# A nanobody against Coenzyme PQQ synthesis D, swap by swap

Our starting design is a nanobody that lays its CDR3 loop along a strand of the target, while CDR2 rests on a neighboring hydrophobic patch. The target is Coenzyme PQQ synthesis D from Gloeothece. However plausible they look, all the structures and binding effects here are computed, not measured.

Here is the target: MLFKFRSDIKLYKFEDLGIVLDETKETCYILNQTATWLLSMMSEFVTLEDLSTLAKQKYQTETKDNIFFEIQEIMRYLSERNIIEVKFCGD

And here is the starting nanobody: QVQLVESGGGVVQTGDSLMLSCTVSGHISNILLMGWFRQTPRKQREFVAAIIVLVGVTIYGNSVKGRFTVSRDNAKNMVYLRMNSLKPEDTAVYFCAVGEMTGEMKIQSPGYNYWGQGTQVTVSS

In silico complex, binder last:
């Protein structure tokens, strides 16, 4: 699967927080620092493995299991709210 | 305790301008949204305008877009609604509202955490 931030909604950054405004749902979402960074890495279609590799490089001294688990929870959160596009690859 | 007090309502003529203000007293440590809703006796509470306080982004209901402006004064803990080119259809009780910082917030839904008592605006033809 490939993931990308929706091009029709906006991300606003304030210090370490992100605010996503989805006008089609009339909803705003507050994102923590890790989620904001991940969303910024999805300007093009990427795999979960690509994101995990980028996260290891950014958080180089942290435990792998902690960062992988956090990424999975963030991706589930973003997907459930349709903040990211999902595309099947290998067709 | 948290209190929101609206002021600036009154009776005006079609085409007039009016500015409403809302003073927030008490302590709210996690404000995300400050906004305005309005209600007539026969209708549900309608979204008017809001500001996302951390980033200063404003959102307007379709019926007021281009005529109304929401703004705030951080130093005085106040939010304003400047209403231009008023029409009889704008006649309503106007309510100030504050939404707390949570994981997500429906900006145009009347699910805000704190509400004022409202101020009457009447636009004569």
């Amino acid at each position: 699967m490939l993931f990308k931030f929706r091009s029709d909604i906006k991300l606003y950054k304030f210090e370490d927080l992100g605010i996503v405004l989805d006008e089609t749902k009339e909803t705003c979402y507050i994102l923590n620092q890790t989620a904001t960074w991940l969303l910024s890495m999805m300007s093009e279609f990427v795999t979960l493995e690509d994101l995990s590799t980028l996260a290891k490089q950014k958080y180089q001294t942290e435990t792998k299991d902690n960062i992988f688990f956090e990424i999975q929870e963030i991706m589930r959160y973003l997907s459930e709210r349709n903040i990211i596009e999902v595309k099947f690859c290998g067709d | 305790q948290v209190q929101l007090v609206e002021s600036g309502g009154g009776v005006v003529q079609t085409g007039d301008s009016l500015m409403l203000s809302c003073t927030v007293s008490g302590h709210i440590s996690n404000i995300l949204l400050m906004g305005w809703f309005r209600q007539t006796p026969r209708k549900q509470r309608e979204f008017v305008a809001a500001i996302i306080v951390l980033v200063g982004v404003t959102i307007y209901g379709n019926s007021v877009k281009g005529r109304f402006t929401v703004s705030r004064d951080n130093a005085k803990n106040m939010v304003y609604l400047r209403m231009n080119s008023l029409k009889p259809e704008d006649t309503a009780v106007y309510f100030c509202a504050v939404g707390e910082m949570t994981g997500e917030m429906k900006i145009q839904s009347p699910g805000y955490n704190y509400w004022g008592q409202g101020t009457q605006v009447t636009v004569s033809s």

We number sequentially along each chain, without an antibody scheme. In CDR3, the binder's G103, M105 and I107 form backbone hydrogen bonds with the target's I30, C28 and E26, respectively. Between them, binder E104 lies against target Y29 and makes a salt bridge with R81. In CDR2, I52, L54, V55 and V57 together cover the target's Y12, F14 and I19.

We compare each design with the baseline, meaning the best one so far.

## 1. I107H

We begin in CDR3, swapping I107 for histidine. Besides its backbone bond, the isoleucine touches the target's T27 and C28. Predicted binding is far weaker. No reliable pose emerges, perhaps because histidine is too polar for this spot.

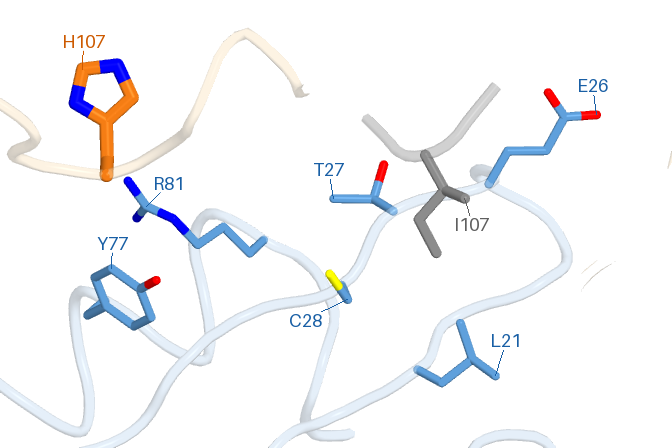
I107H laid onto the baseline pose, with the old side chain in gray, the new one in orange, and target residues including E26, T27 and C28 in blue. In every panel, a dashed line is a polar contact in that particular model; the text follows the consensus of the predictions, so the two can differ.

## 2. G103N

Next, asparagine replaces G103, the CDR3 glycine whose backbone pairs with target I30. The swap is expected to help, and it joins the baseline.

The backbone bond stays, and the changes appear elsewhere. Binder I59 and I107 now reach target L21, and binder K106 hydrogen-bonds to T27, while binder L32 and I107 lose touch with C28. Asparagine is less flexible than glycine and may settle the loop differently, though it gains no contact of its own.

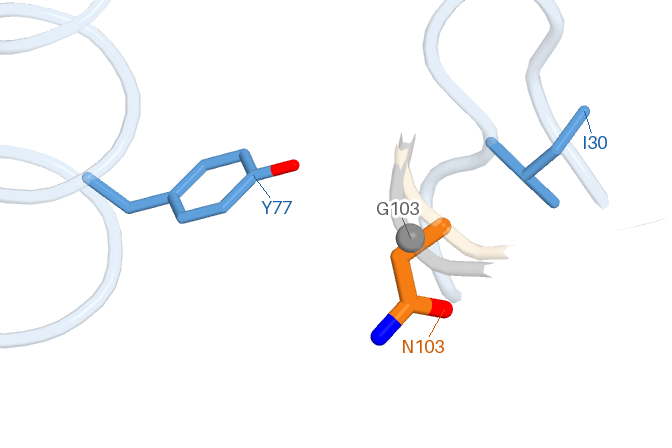
G103N with target I30 and Y77.

## 3. I107Y

Back at I107, which now lies against target L21 and E26, we try tyrosine. Predicted binding is stronger, so the baseline now carries N103 and Y107. The tyrosine keeps those contacts and the backbone bond and adds T27, although binder K106 loses its hydrogen bond there. The broad ring probably covers this surface more fully.

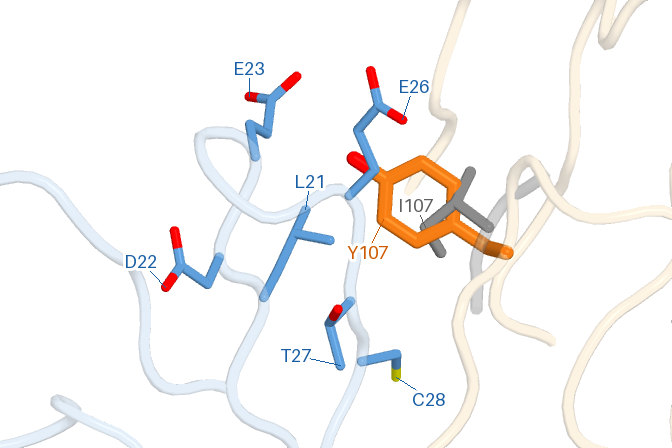
I107Y beside target L21, E26 and T27.

## 4. Y107P

Now proline takes the place of Y107, which touches target L21, E26 and T27 and bonds to the E26 backbone. This is expected to hurt badly, and the binder cannot be placed with confidence. Proline has no backbone NH and fits poorly in strands, so it plausibly disrupts the pairing.

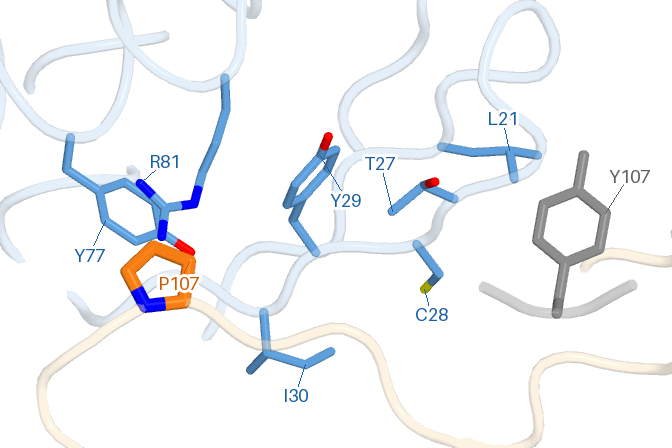
Y107P laid onto the baseline pose, with target residues including L21, T27 and C28.

## 5. L54Y and Y107D

Here we have two swaps. Tyrosine replaces L54, which rests on target F14 and I19 in CDR2's patch, and aspartate replaces Y107 beside target L21, E26 and T27. Predicted binding falls steeply, with no dependable pose. Aspartate might be repelled by E26, or the new ring might crowd the patch; we cannot separate the two.

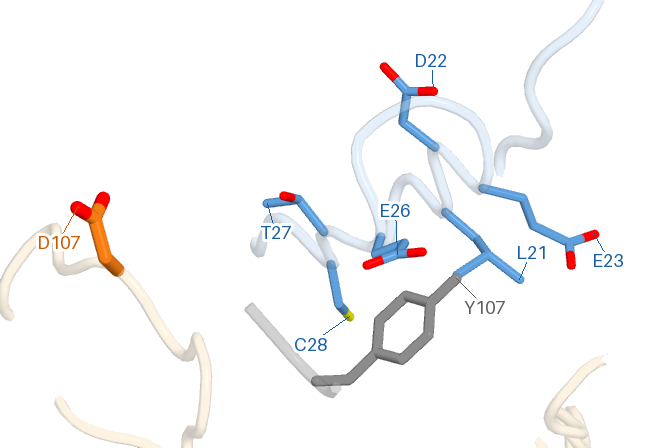
Y107D overlaid on the baseline pose near target L21, E26 and T27.

## 6. V57F and Y107R

In this pair, CDR2's V57, which touches target Y12, becomes phenylalanine, and Y107, next to target E26, becomes arginine. Together they are expected to hurt a great deal. We have no trustworthy pose to explain why, and either swap could be responsible.

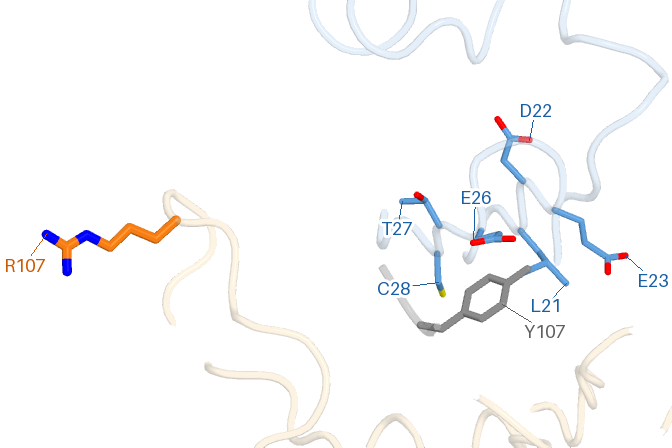
Y107R from this pair, laid onto the baseline pose by target L21, E23 and E26.

## 7. Y107V

What about valine in place of the Y107 ring that spans target L21, E26 and T27? Predicted binding is much weaker. Valine keeps the backbone bond and the contact with E26, and binder K106 regains its bond to T27, but position 107 no longer reaches L21 or T27. Valine is apparently too short.

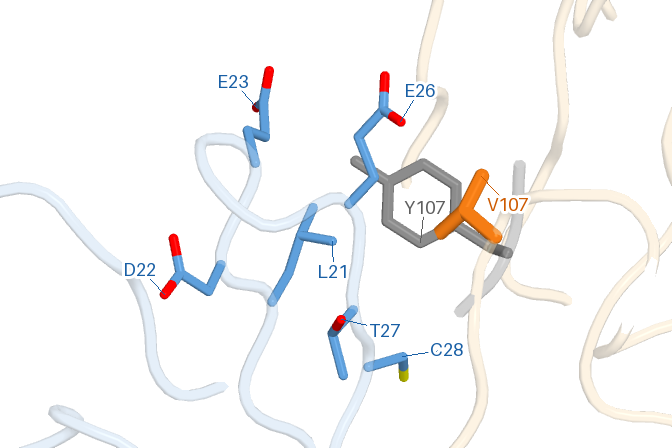
Y107V with target L21, E26 and T27.

## 8. Y107R

This time arginine alone replaces Y107, over target L21, E26 and T27. The result is far weaker predicted binding and no convincing pose. You might expect a positive charge to suit the target's nearby D22, E23 and E26, but covering L21 with a nonpolar surface seems to matter more. This swap could account for design 6, leaving the effect of V57F unknown.

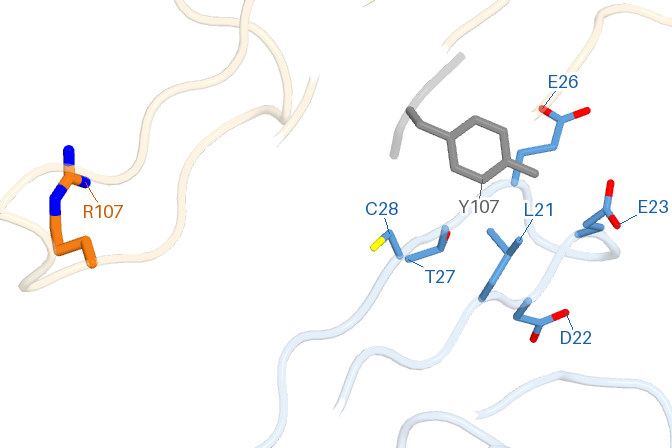
Y107R overlaid on the baseline pose, with target L21, D22, E23 and E26.

## 9. M105V and Q108Y

We move to either side of Y107 in CDR3. M105, paired with the backbone of target C28, becomes valine, and Q108, which leans on target E26, becomes tyrosine. The combination is expected to hurt. Both positions keep their contacts, and binder K106 even recovers its bond to target T27, so the contacts do not explain the loss.

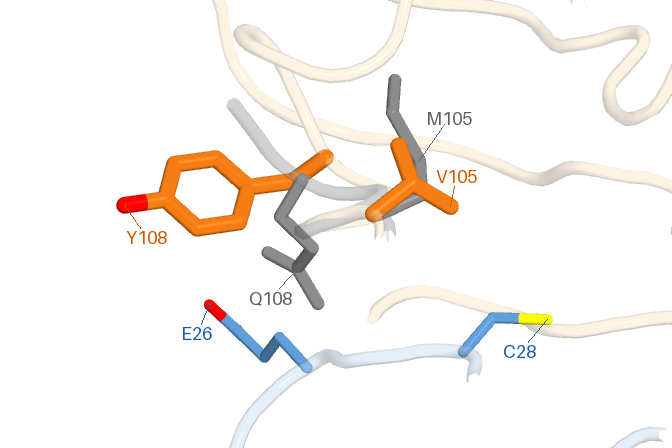
M105V and Q108Y with target E26 and C28.

## 10. Y107F

Swapping Y107 for phenylalanine removes just the hydroxyl from the ring that meets target L21, E26 and T27. Predicted binding is weaker. Those contacts and the backbone bond all survive. The hydroxyl may suit the polar surroundings, but we see no specific hydrogen bond to account for the difference.

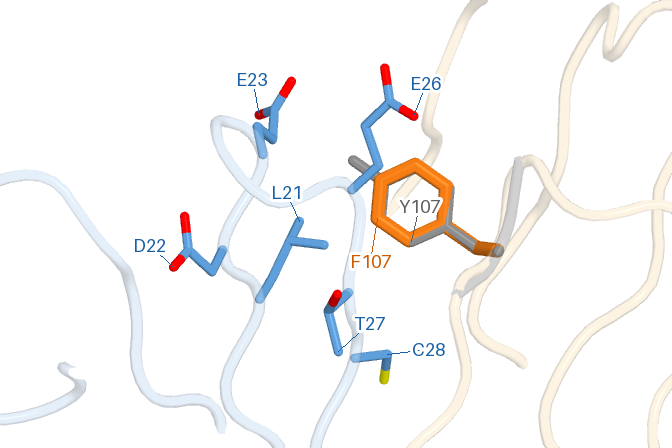
Y107F next to target L21, E26 and T27.

## 11. V55A

Over in CDR2, V55 sits against target Y12 and I19, and we swap it for alanine. Predicted binding drops sharply. The pose shifts, alanine touches target F14 instead, and binder L54 loses I19. Valine's branches probably fill a space that keeps the loop seated.

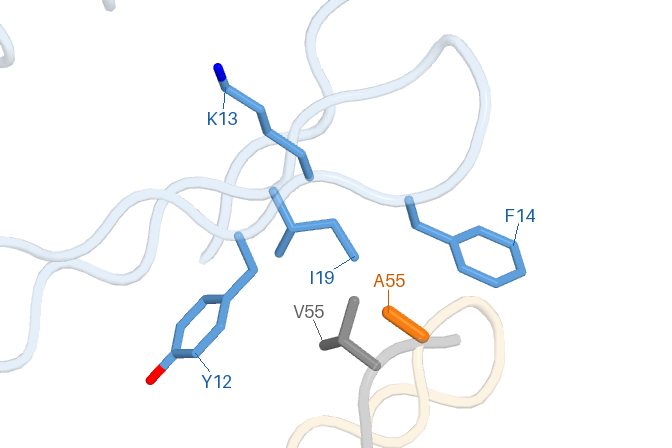
V55A among target Y12, K13, F14 and I19.

## 12. L54N

Next door, L54 contacts target F14 and I19, and it becomes asparagine, similar in size but polar. This swap is expected to hurt. Asparagine reaches the same residues, which suggests that the cost is chemical: an amide gives up water to lie against side chains that offer no hydrogen bonds in return.

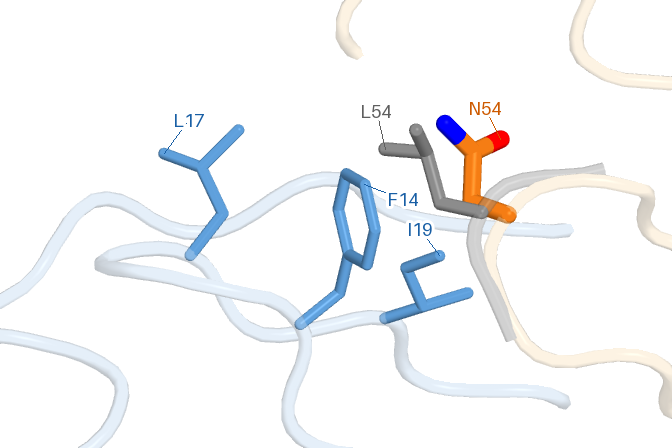
L54N with target F14, L17 and I19.

## 13. M105I and Q108T

We return to CDR3, with isoleucine for M105, the backbone partner of target C28, and threonine for Q108, which touches target E26. Predicted binding is stronger, and both swaps join N103 and Y107 in the baseline.

I105 keeps the backbone bond. T108 stays against E26 and adds a hydrogen bond to it, and binder K106 now touches E26 too. That bond may contribute, as may isoleucine's preference for strands. But valine also favors strands and was part of design 9, and we cannot credit either swap alone.

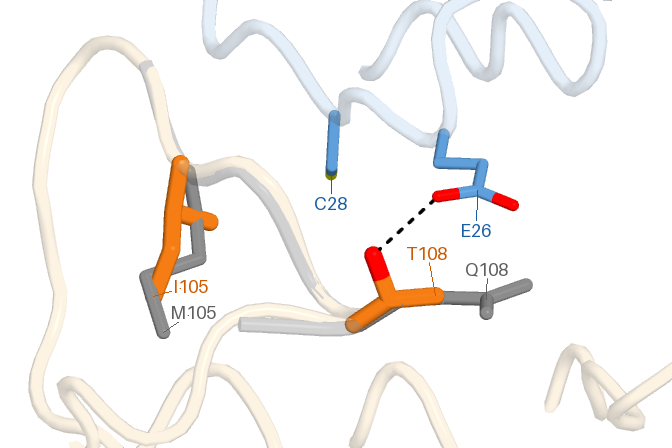
M105I and Q108T with target E26 and C28.

## 14. I105D

Now aspartate replaces the new I105, whose backbone bonds to target C28. This is expected to hurt severely, and the pose becomes uncertain. Aspartate is a poor strand former, and its charge may be costly so close to the interface.

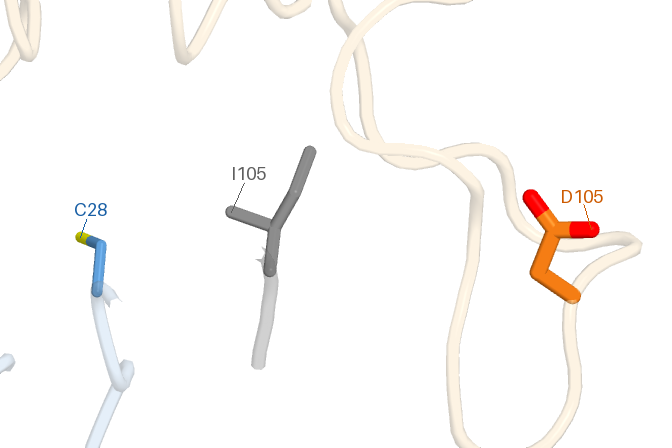
I105D laid onto the baseline pose beside target C28.

## 15. Y107P

We try proline at 107 on the updated baseline, where tyrosine still meets target L21, E26 and T27. Predicted binding is again far weaker, without a reliable pose. The new neighbors apparently cannot make up for losing both the ring and the backbone NH.

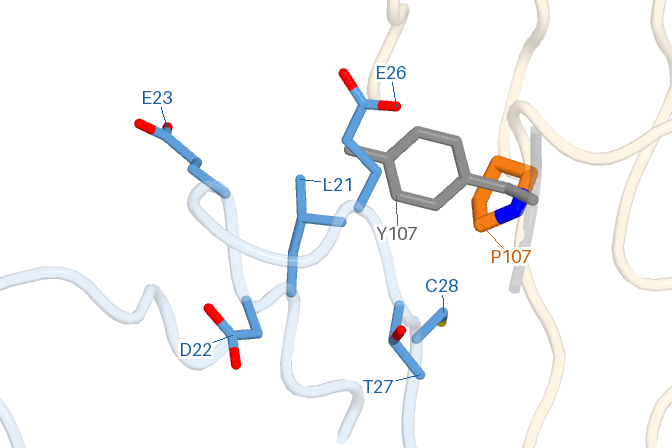
Y107P with target L21, E26 and T27.

## 16. Y107I

Here the original isoleucine replaces Y107 against target L21, E26 and T27. Predicted binding weakens. Isoleucine holds on to L21, E26 and the backbone bond but misses T27. That mirrors design 3 and supports the idea that the ring's wider reach matters.

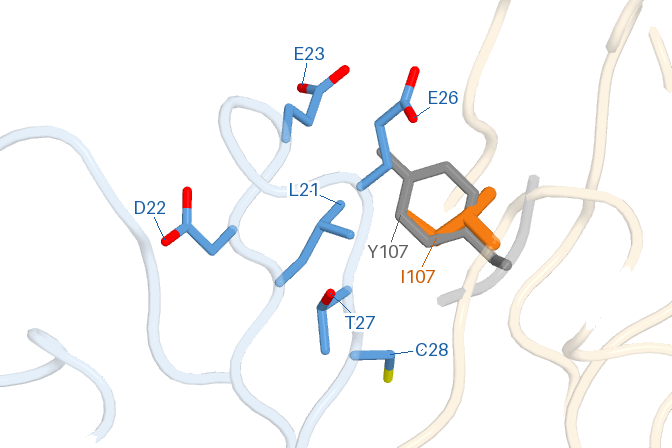
Y107I beside target L21, E26 and T27.

## 17. E104R and Y107K

This design puts two positive charges into CDR3. Arginine replaces E104, which touches target Y29 and pairs with R81, and lysine replaces Y107 over target L21, E26 and T27. The pair is expected to hurt greatly, and no clear pose emerges. Arginine would likely turn a salt bridge into repulsion, while lysine removes the ring, but their shares of the loss are unknown.

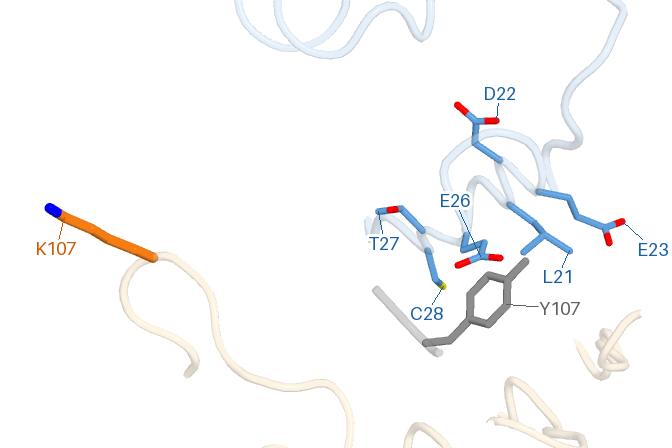
Y107K overlaid on the baseline pose near target L21, E23 and E26.

## 18. I59F

In CDR2, I59 rests on target L21, and we swap it for phenylalanine. Predicted binding comes out weaker. The ring still touches L21, so the contacts offer no explanation; its shape may simply fit less well.

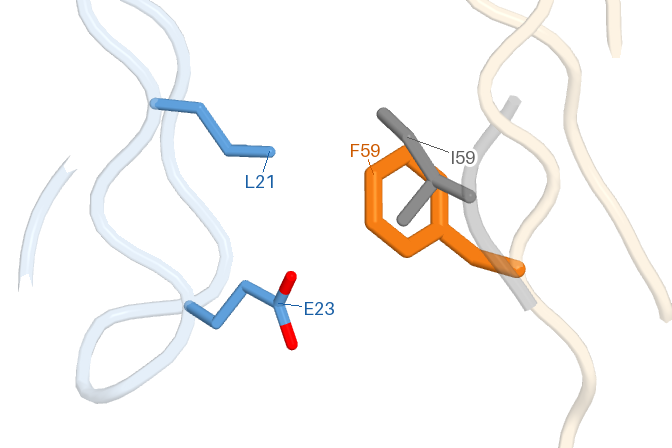
I59F with target L21 and E23.

## What this target wants

The best design overall is design 13, carrying G103N, M105I, I107Y and Q108T. Its predicted binding is far stronger than that of the starting nanobody. Its interface is modelled with confidence and also includes a salt bridge from framework K65 to target E23.

Here is its sequence: QVQLVESGGGVVQTGDSLMLSCTVSGHISNILLMGWFRQTPRKQREFVAAIIVLVGVTIYGNSVKGRFTVSRDNAKNMVYLRMNSLKPEDTAVYFCAVGEMTNEIKYTSPGYNYWGQGTQVTVSS

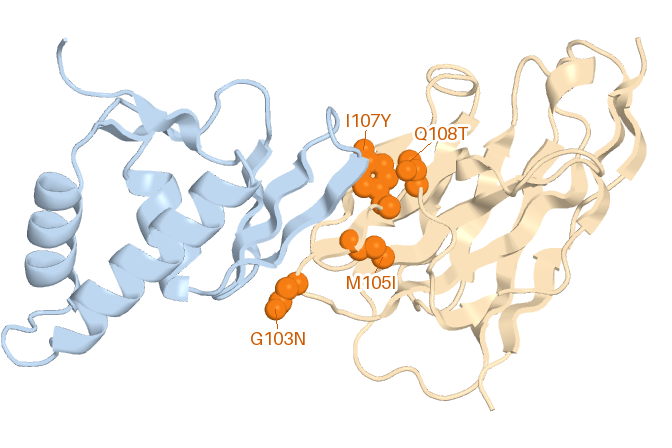
The whole final complex, with the target in pale blue, the binder in pale orange, and side chains that differ from the start as orange spheres.

So what do the predictions favor? First, they favor a CDR3 that pairs like a strand, with binder positions 103, 105 and 107 bonded to the backbone of target I30, C28 and E26. Asparagine is preferred to glycine at 103, and isoleucine at 105 does well together with threonine at 108. Binder E104 keeps its salt bridge to target R81, though we never test it alone.

Second, they favor a large, uncharged side chain at 107 that spans target L21, E26 and T27. Tyrosine leads, phenylalanine and isoleucine fall behind, and valine falls far behind.

Third, they favor aliphatic side chains in CDR2: leucine at 54 and valine at 55 on the target's Y12, F14 and I19 patch, and isoleucine at 59 against L21.

They argue against proline, histidine or a charge at 107, despite the acidic target residues nearby, and against aspartate at 105. In CDR2, they warn us off asparagine at 54, alanine at 55 and phenylalanine at 59.